Designing a minibinder against a PpiC domain-containing protein from Beggiatoa

The surface this binder covers is formed mainly by helices of the target, a PpiC domain-containing protein from Beggiatoa, together with nearby loops. It has a hydrophobic middle bordered by polar and charged residues. All structures here are computed, and every verdict on binding is a prediction from a modelled interface rather than a measurement.

Target sequence: MLKLPYYCCFSLLLLLGACGGGEAVKEETTSTQSSTTATPETATTQQETYEYHIFHILIATPRGISAADSASLQEQADRVLKMVKGGENFQGVAATVSSGSSAETGGDLGWRTAREIPSLFTDTVKTMQVGDVSDLIRNESGFHIIKLADKRPSQRK

Starting binder, 90 residues: DLIYIIRRRMERFRYNSYYYRFFNRIYYRARKYENYEDQLLLLLVGLQTMLQRIRRRRRNNGELTEEEQEFERELKKMIREVEEELKKRR

The binder faces this surface chiefly with its third helix, helped by its second. Each mutant is made from the baseline, the best design so far, and is compared with it. Swaps always refer to binder residues.

1. Would you call R53K a gain or a loss for binding? It is predicted to be a loss. R53, on the binder's third helix, lies against target E104 and forms a salt bridge with it, whereas the lysine mutant cannot be placed reliably on the target. Lysine keeps the charge, so arginine's reach or its broad hydrogen-bonding tip may matter.

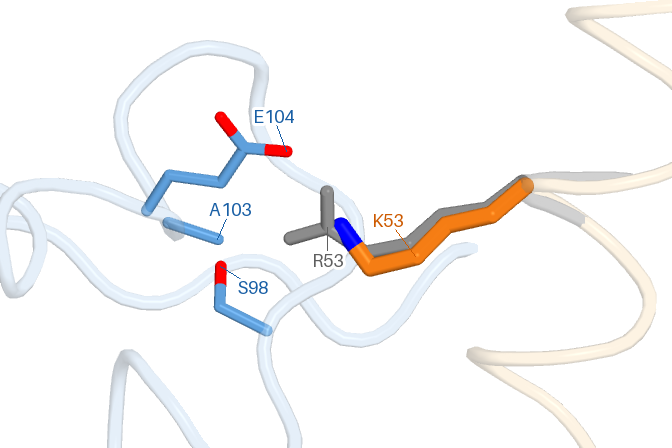
R53K laid onto the earlier pose near target S98, A103 and E104, with the old side chain gray, the new one orange and target residues blue. Only one of the repeated predictions is pictured each time, with dashes for its possible hydrogen bonds; the text goes by what most predictions agree on, which may be fewer bonds.

2. What happens to binding when the binder carries Y19F and R57Y? It probably improves greatly. Neither position 19, on the second helix, nor 57, on the third, touches the target consistently before or after. Elsewhere, binder Q52 gains a hydrogen bond to the backbone of target A60, while R53 loses its salt bridge to E104. The effect seems indirect and cannot be assigned to either swap alone. Both enter the baseline.

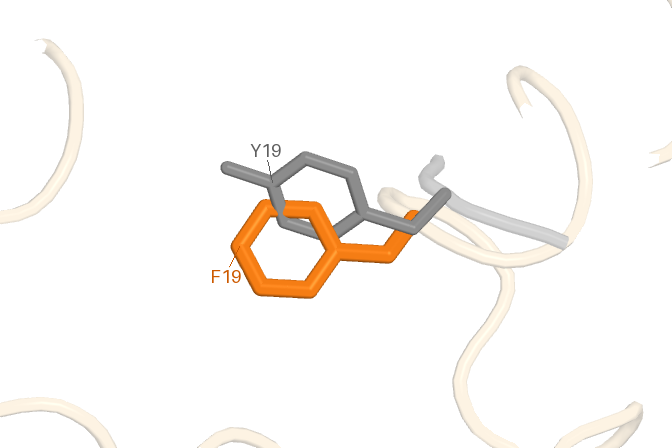
Y19F with the old binder laid onto the new pose, where no target residue is close enough to be drawn.

3. Do E37Q and G46L together weaken or strengthen the association? They are predicted to weaken it sharply. On the third helix, E37 forms a salt bridge with target R79, and G46 just grazes target T96 and V97. The mutant has no dependable bound position. Losing the charge or crowding a tight spot with leucine could each be responsible.

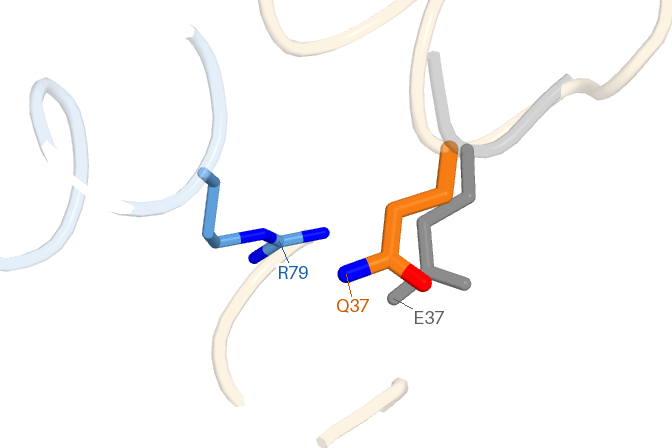
E37Q laid onto the earlier pose beside target R79.

4. Is the effect of R29Q on affinity positive, negative or null? Negative, in the prediction. From the second helix, R29 rests on target A95 and T96 and hydrogen-bonds to the A95 backbone. Glutamine keeps only the T96 contact, presumably because it is too short to do both jobs.

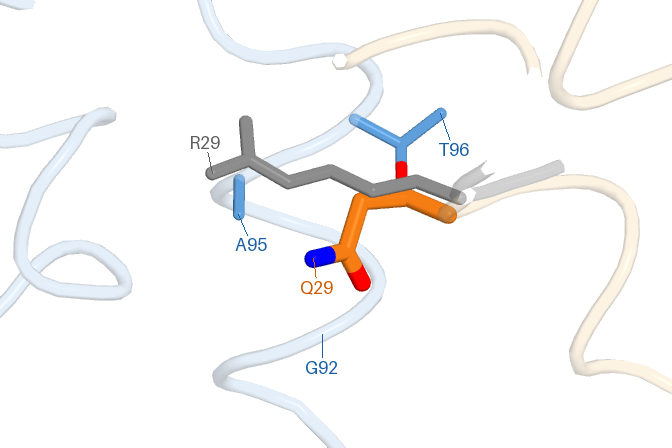
R29Q with target G92, A95 and T96.

5. Is the mutant with R25M and E37R a gain or a loss? Seemingly a large loss, going by the model. It removes the salt bridges from R25, on the second helix, to target E104 and from E37 to target R79, and no convincing complex emerges. An arginine at 37 would be expected to repel R79, though its share of the damage is unknown.

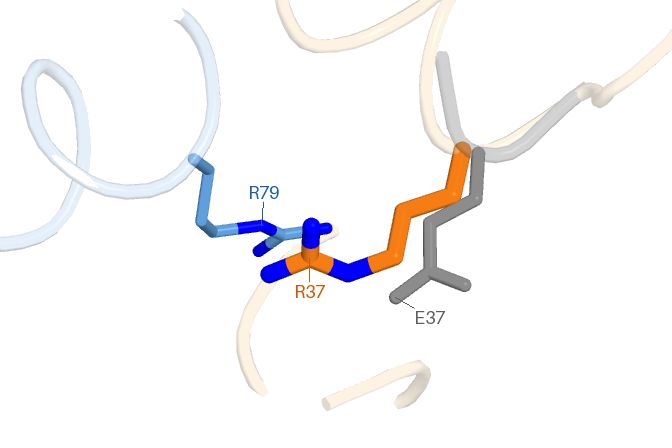
E37R laid onto the earlier pose beside target R79.

6. What happens to binding with L44F? It is predicted to stay about level. Leucine and phenylalanine both lean on target Q76 from the third helix, suggesting room for a larger hydrophobic group. Binder R29 gains a salt bridge to target E104 and Q52 meets target P62, but with no clear benefit, so the baseline keeps leucine.

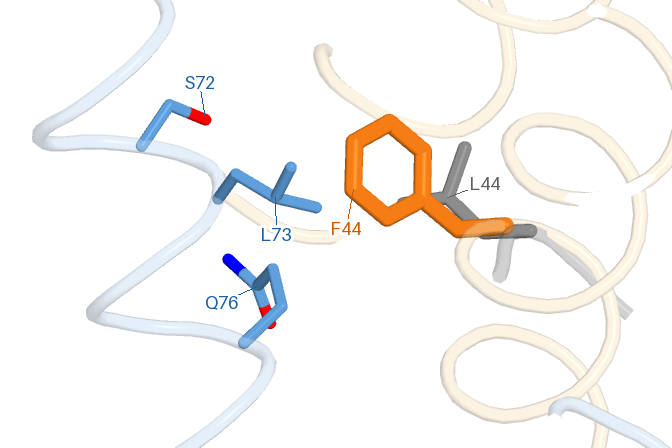
L44F with target S72, L73 and Q76.

7. Do Q52H and R53Y weaken or strengthen the association? The model has them weakening it greatly. Histidine still touches target A60 but lacks glutamine's hydrogen bond to its backbone. Tyrosine, replacing an arginine that only brushes target S98, contacts F10 and S99 and bonds to the S99 backbone. Binder R29 also loses its bond to target A95. The new contacts apparently cannot repay the lost ones, though the two swaps cannot be separated.

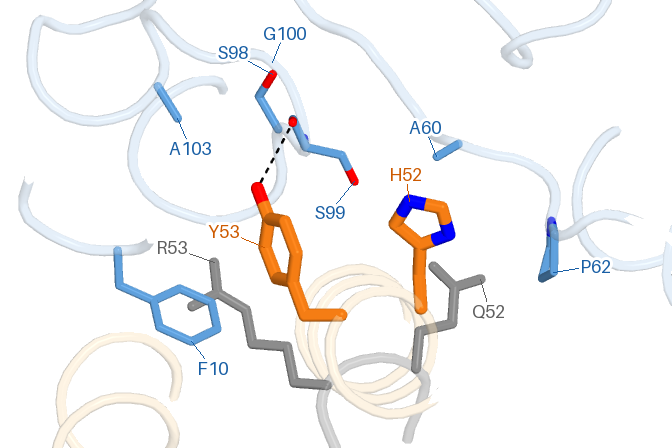
Q52H and R53Y with target F10, A60, P62, S98, S99, G100 and A103.

8. Is the joint effect of D38L and L86Q on affinity positive, negative or null? Strongly negative, as computed. D38, on the third helix, touches target M83 and sits near the like charge of E88, while leucine contacts both without that repulsion. On the fourth helix, L86 lies against target R79, and glutamine hydrogen-bonds to it instead. These changes look harmless, but binder Q52 and E83 lose their hydrogen bonds to target A60 and S72, which may explain the decline.

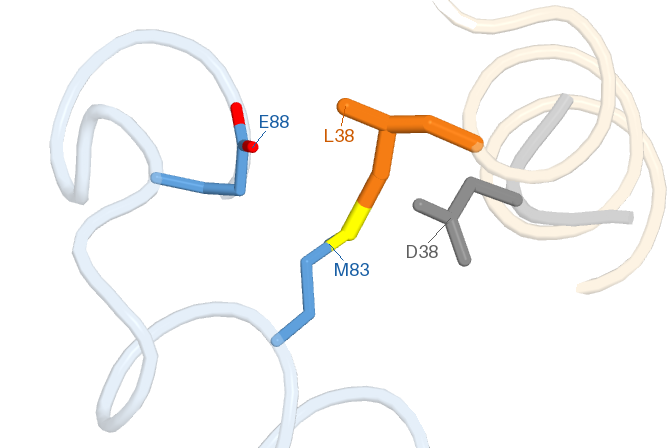
D38L with target M83 and E88.

9. Would you judge R53W a gain or a loss? A large predicted loss. R53 makes only glancing contact with target S98, yet with tryptophan the model finds no trustworthy placement. A rigid double ring may fit poorly at this polar edge, but the arginine's sparse contacts do not explain so large an effect.

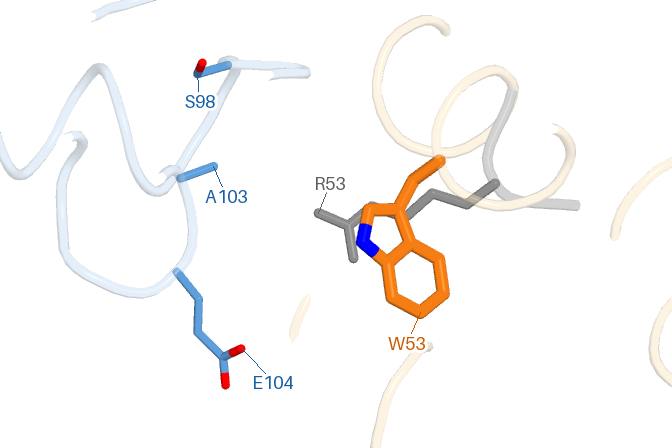
R53W with target S98, A103 and E104.

10. What happens to binding when the binder carries T49L? It probably deteriorates badly. T49, on the third helix, nestles against target S99 and hydrogen-bonds both to it and to the V97 backbone. The leucine mutant has no reliable docking. Leucine is larger and has no hydroxyl, so this site seems to need a small polar side chain.

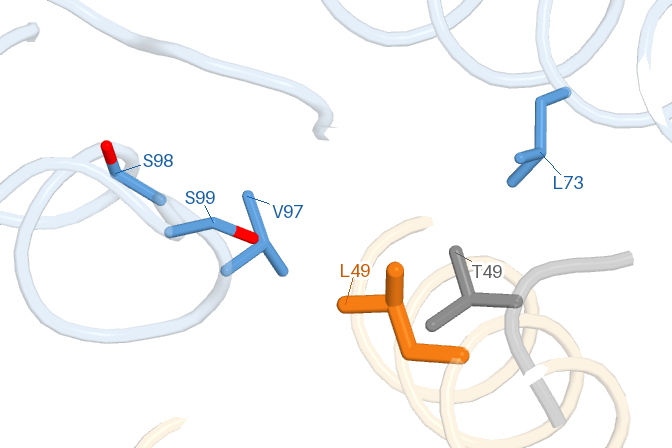
T49L with target L73, V97, S98 and S99.

11. Does F22Y weaken or strengthen the association? It is predicted to strengthen it. F22, on the second helix, has no lasting target contact, whereas tyrosine meets L12 in the hydrophobic stretch near the target's N-terminus. The binder also shifts, so the benefit may come from the overall fit as much as from this contact. Y22 joins the baseline.

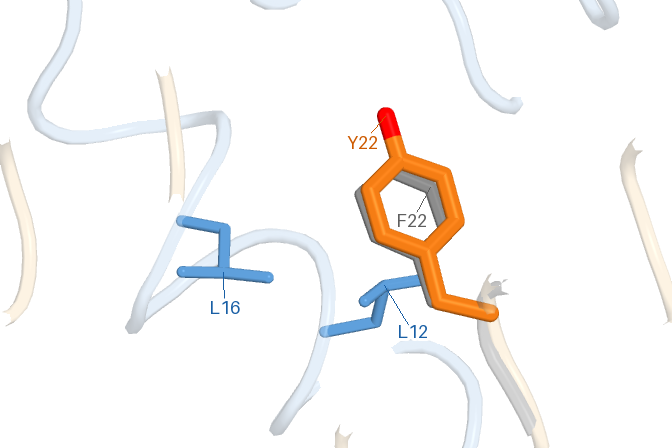
F22Y with target L12 and L16, the old binder laid onto the new pose.

12. Is the effect of E37D on affinity positive, negative or null? The computed effect is negative. Aspartate keeps the charge but loses glutamate's salt bridge to target R79. The binder moves, and its V45 loses touch with target Q76. Being one carbon shorter, aspartate probably cannot reach, so length seems to count along with charge.

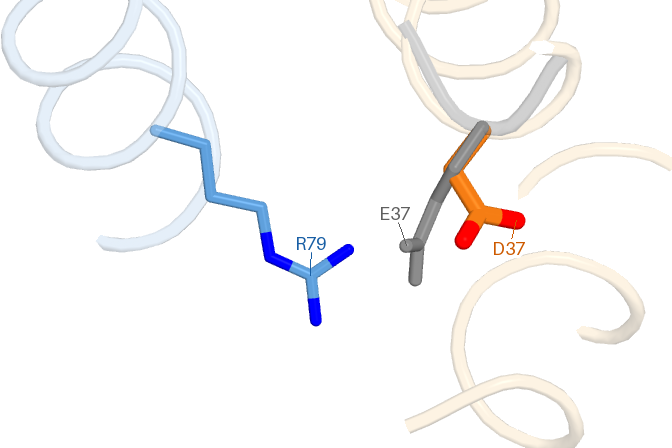
E37D with target R79.

13. Is the mutant with T49M and R53F a gain or a loss? A heavy loss, the model suggests. In this baseline T49 bonds to target S99 and the V97 backbone, and R53 to the S98 backbone. Neither new side chain can donate a hydrogen bond, and no credible complex appears. This agrees with the single swaps at both positions, without showing which matters more.

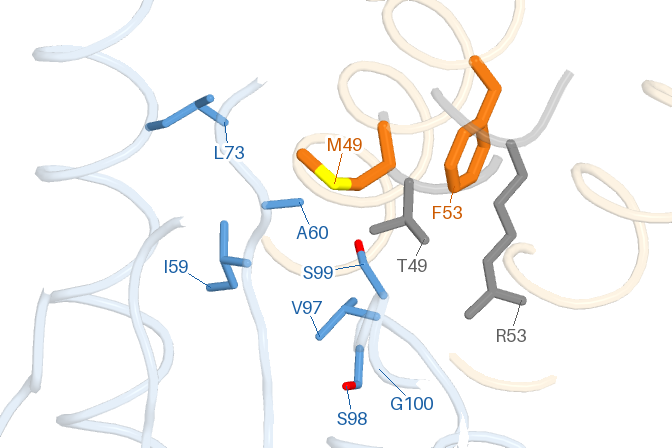
T49M and R53F with target I59, A60, L73, V97, S98, S99 and G100.

14. What happens to binding with R90Q? It probably stays about level. R90, the binder's last residue, lies near the like charge of target R79, which glutamine only skims. The binder shifts, and its L42 loses contact with target V93, perhaps offsetting any relief from repulsion. The baseline keeps R90.

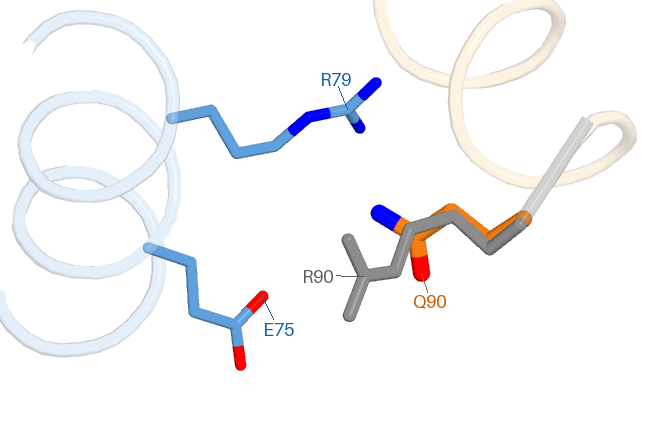
R90Q with target E75 and R79.

15. Does R53E weaken or strengthen the association? It is expected to weaken it severely. Glutamate cannot donate arginine's hydrogen bond to the backbone of target S98, and the mutant's placement is uncertain. Repulsion from target E104 might contribute, but charge cannot be the whole story at 53, since lysine also fares worse.

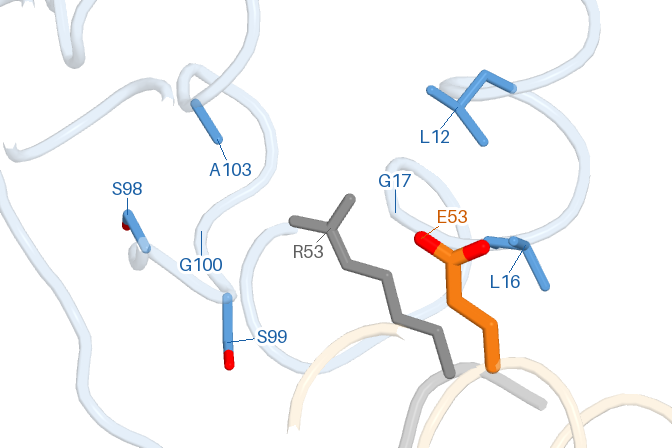
R53E laid onto the earlier pose near target L12, L16, S98, S99, G100 and A103.

16. Is the effect of Y22K on affinity positive, negative or null? Roughly null, by prediction. Lysine trades tyrosine's contact with target L12 for a salt bridge to E104, while binder L42 loses contact with target V93. Position 22 apparently can serve either a hydrophobic or an acidic partner. The baseline retains tyrosine.

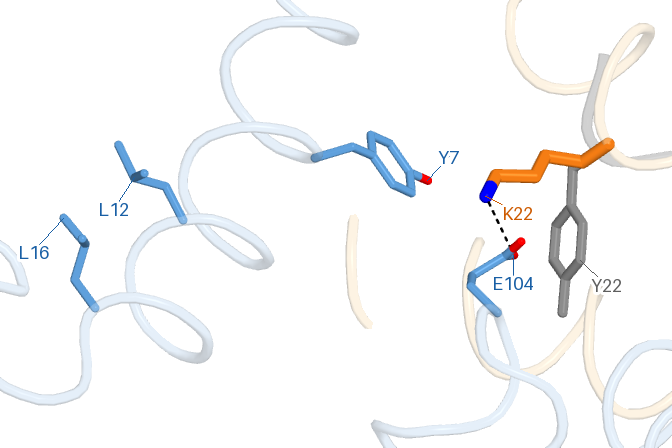
Y22K with target Y7, L12, L16 and E104.

17. Would you call Y33F a gain or a loss? Seemingly a gain, as modelled. Y33, in the loop between the second and third helices, lies on target M83, E88 and V93 and hydrogen-bonds to the V93 backbone. Phenylalanine gives up that bond, keeps the other contacts and adds G92 as the binder shifts. Without the hydroxyl, the ring may settle more snugly. F33 is carried forward.

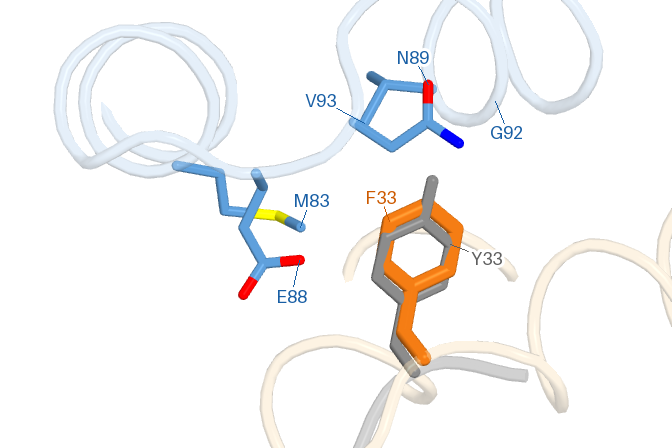
Y33F with target M83, E88, N89, G92 and V93.

18. What happens to binding when the binder carries L41Y? It is predicted to deteriorate sharply. L41, on the third helix, fits against target R79, V80 and M83, and the tyrosine mutant finds no dependable seat. A long, polar-tipped ring is probably too much for this hydrophobic spot.

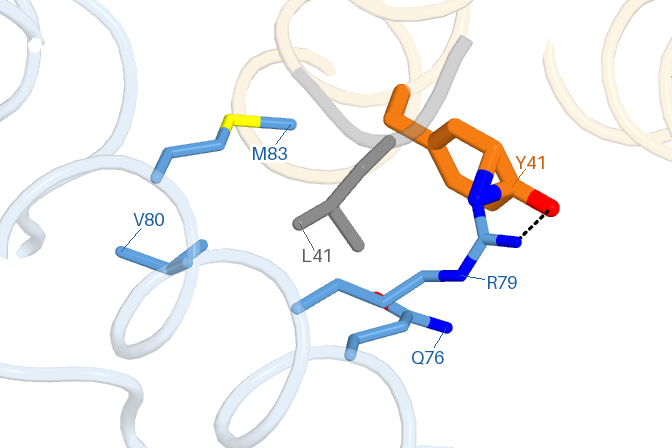
L41Y with target Q76, R79, V80 and M83.

The best design overall is mutant 17, which carries Y19F, F22Y, Y33F and R57Y. Its modelled interface is confident, and it is predicted to bind far better than the start.

Final binder: DLIYIIRRRMERFRYNSYFYRYFNRIYYRARKFENYEDQLLLLLVGLQTMLQRIRRYRRNNGELTEEEQEFERELKKMIREVEEELKKRR

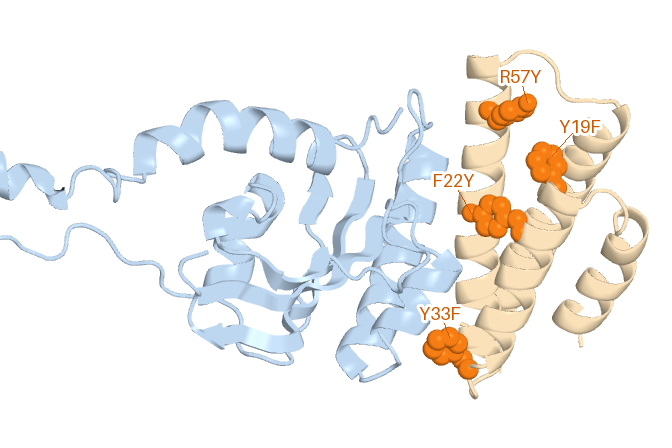
The whole final complex, with the target pale blue, the binder pale orange and side chains that differ from the start as orange spheres.

For the target's hydrophobic middle, the predictions favor nonpolar side chains of fitting size. Binder L41, L42 and V45 cover target V80, M83, V93 and V97, and phenylalanine does better than tyrosine at 33. Position 44, against target Q76, accepts leucine or phenylalanine, while tyrosine at 41 is best avoided.

Around that middle, the predictions favor polar side chains that reach the target's backbone: R29 to A95, T49 to V97 and Q52 to A60. Binder Q48 and E83 add hydrogen bonds to target Q76 and S72, and L86 lies against R79. Glutamate is preferred at 37 and arginine at 53, although neither is among the final model's steady contacts. Tyrosine and lysine do about equally well at 22, and F19 with Y57 helps as a pair without steady contact.

The models argue against bulky hydrophobic residues at 49, a shorter side chain at 29 or 37, and any of the replacements tried at 53. Removing a like-charge pairing, at 38 together with L86Q or at 90 alone, brings no predicted gain, so each swap is best judged by what it does to the whole interface.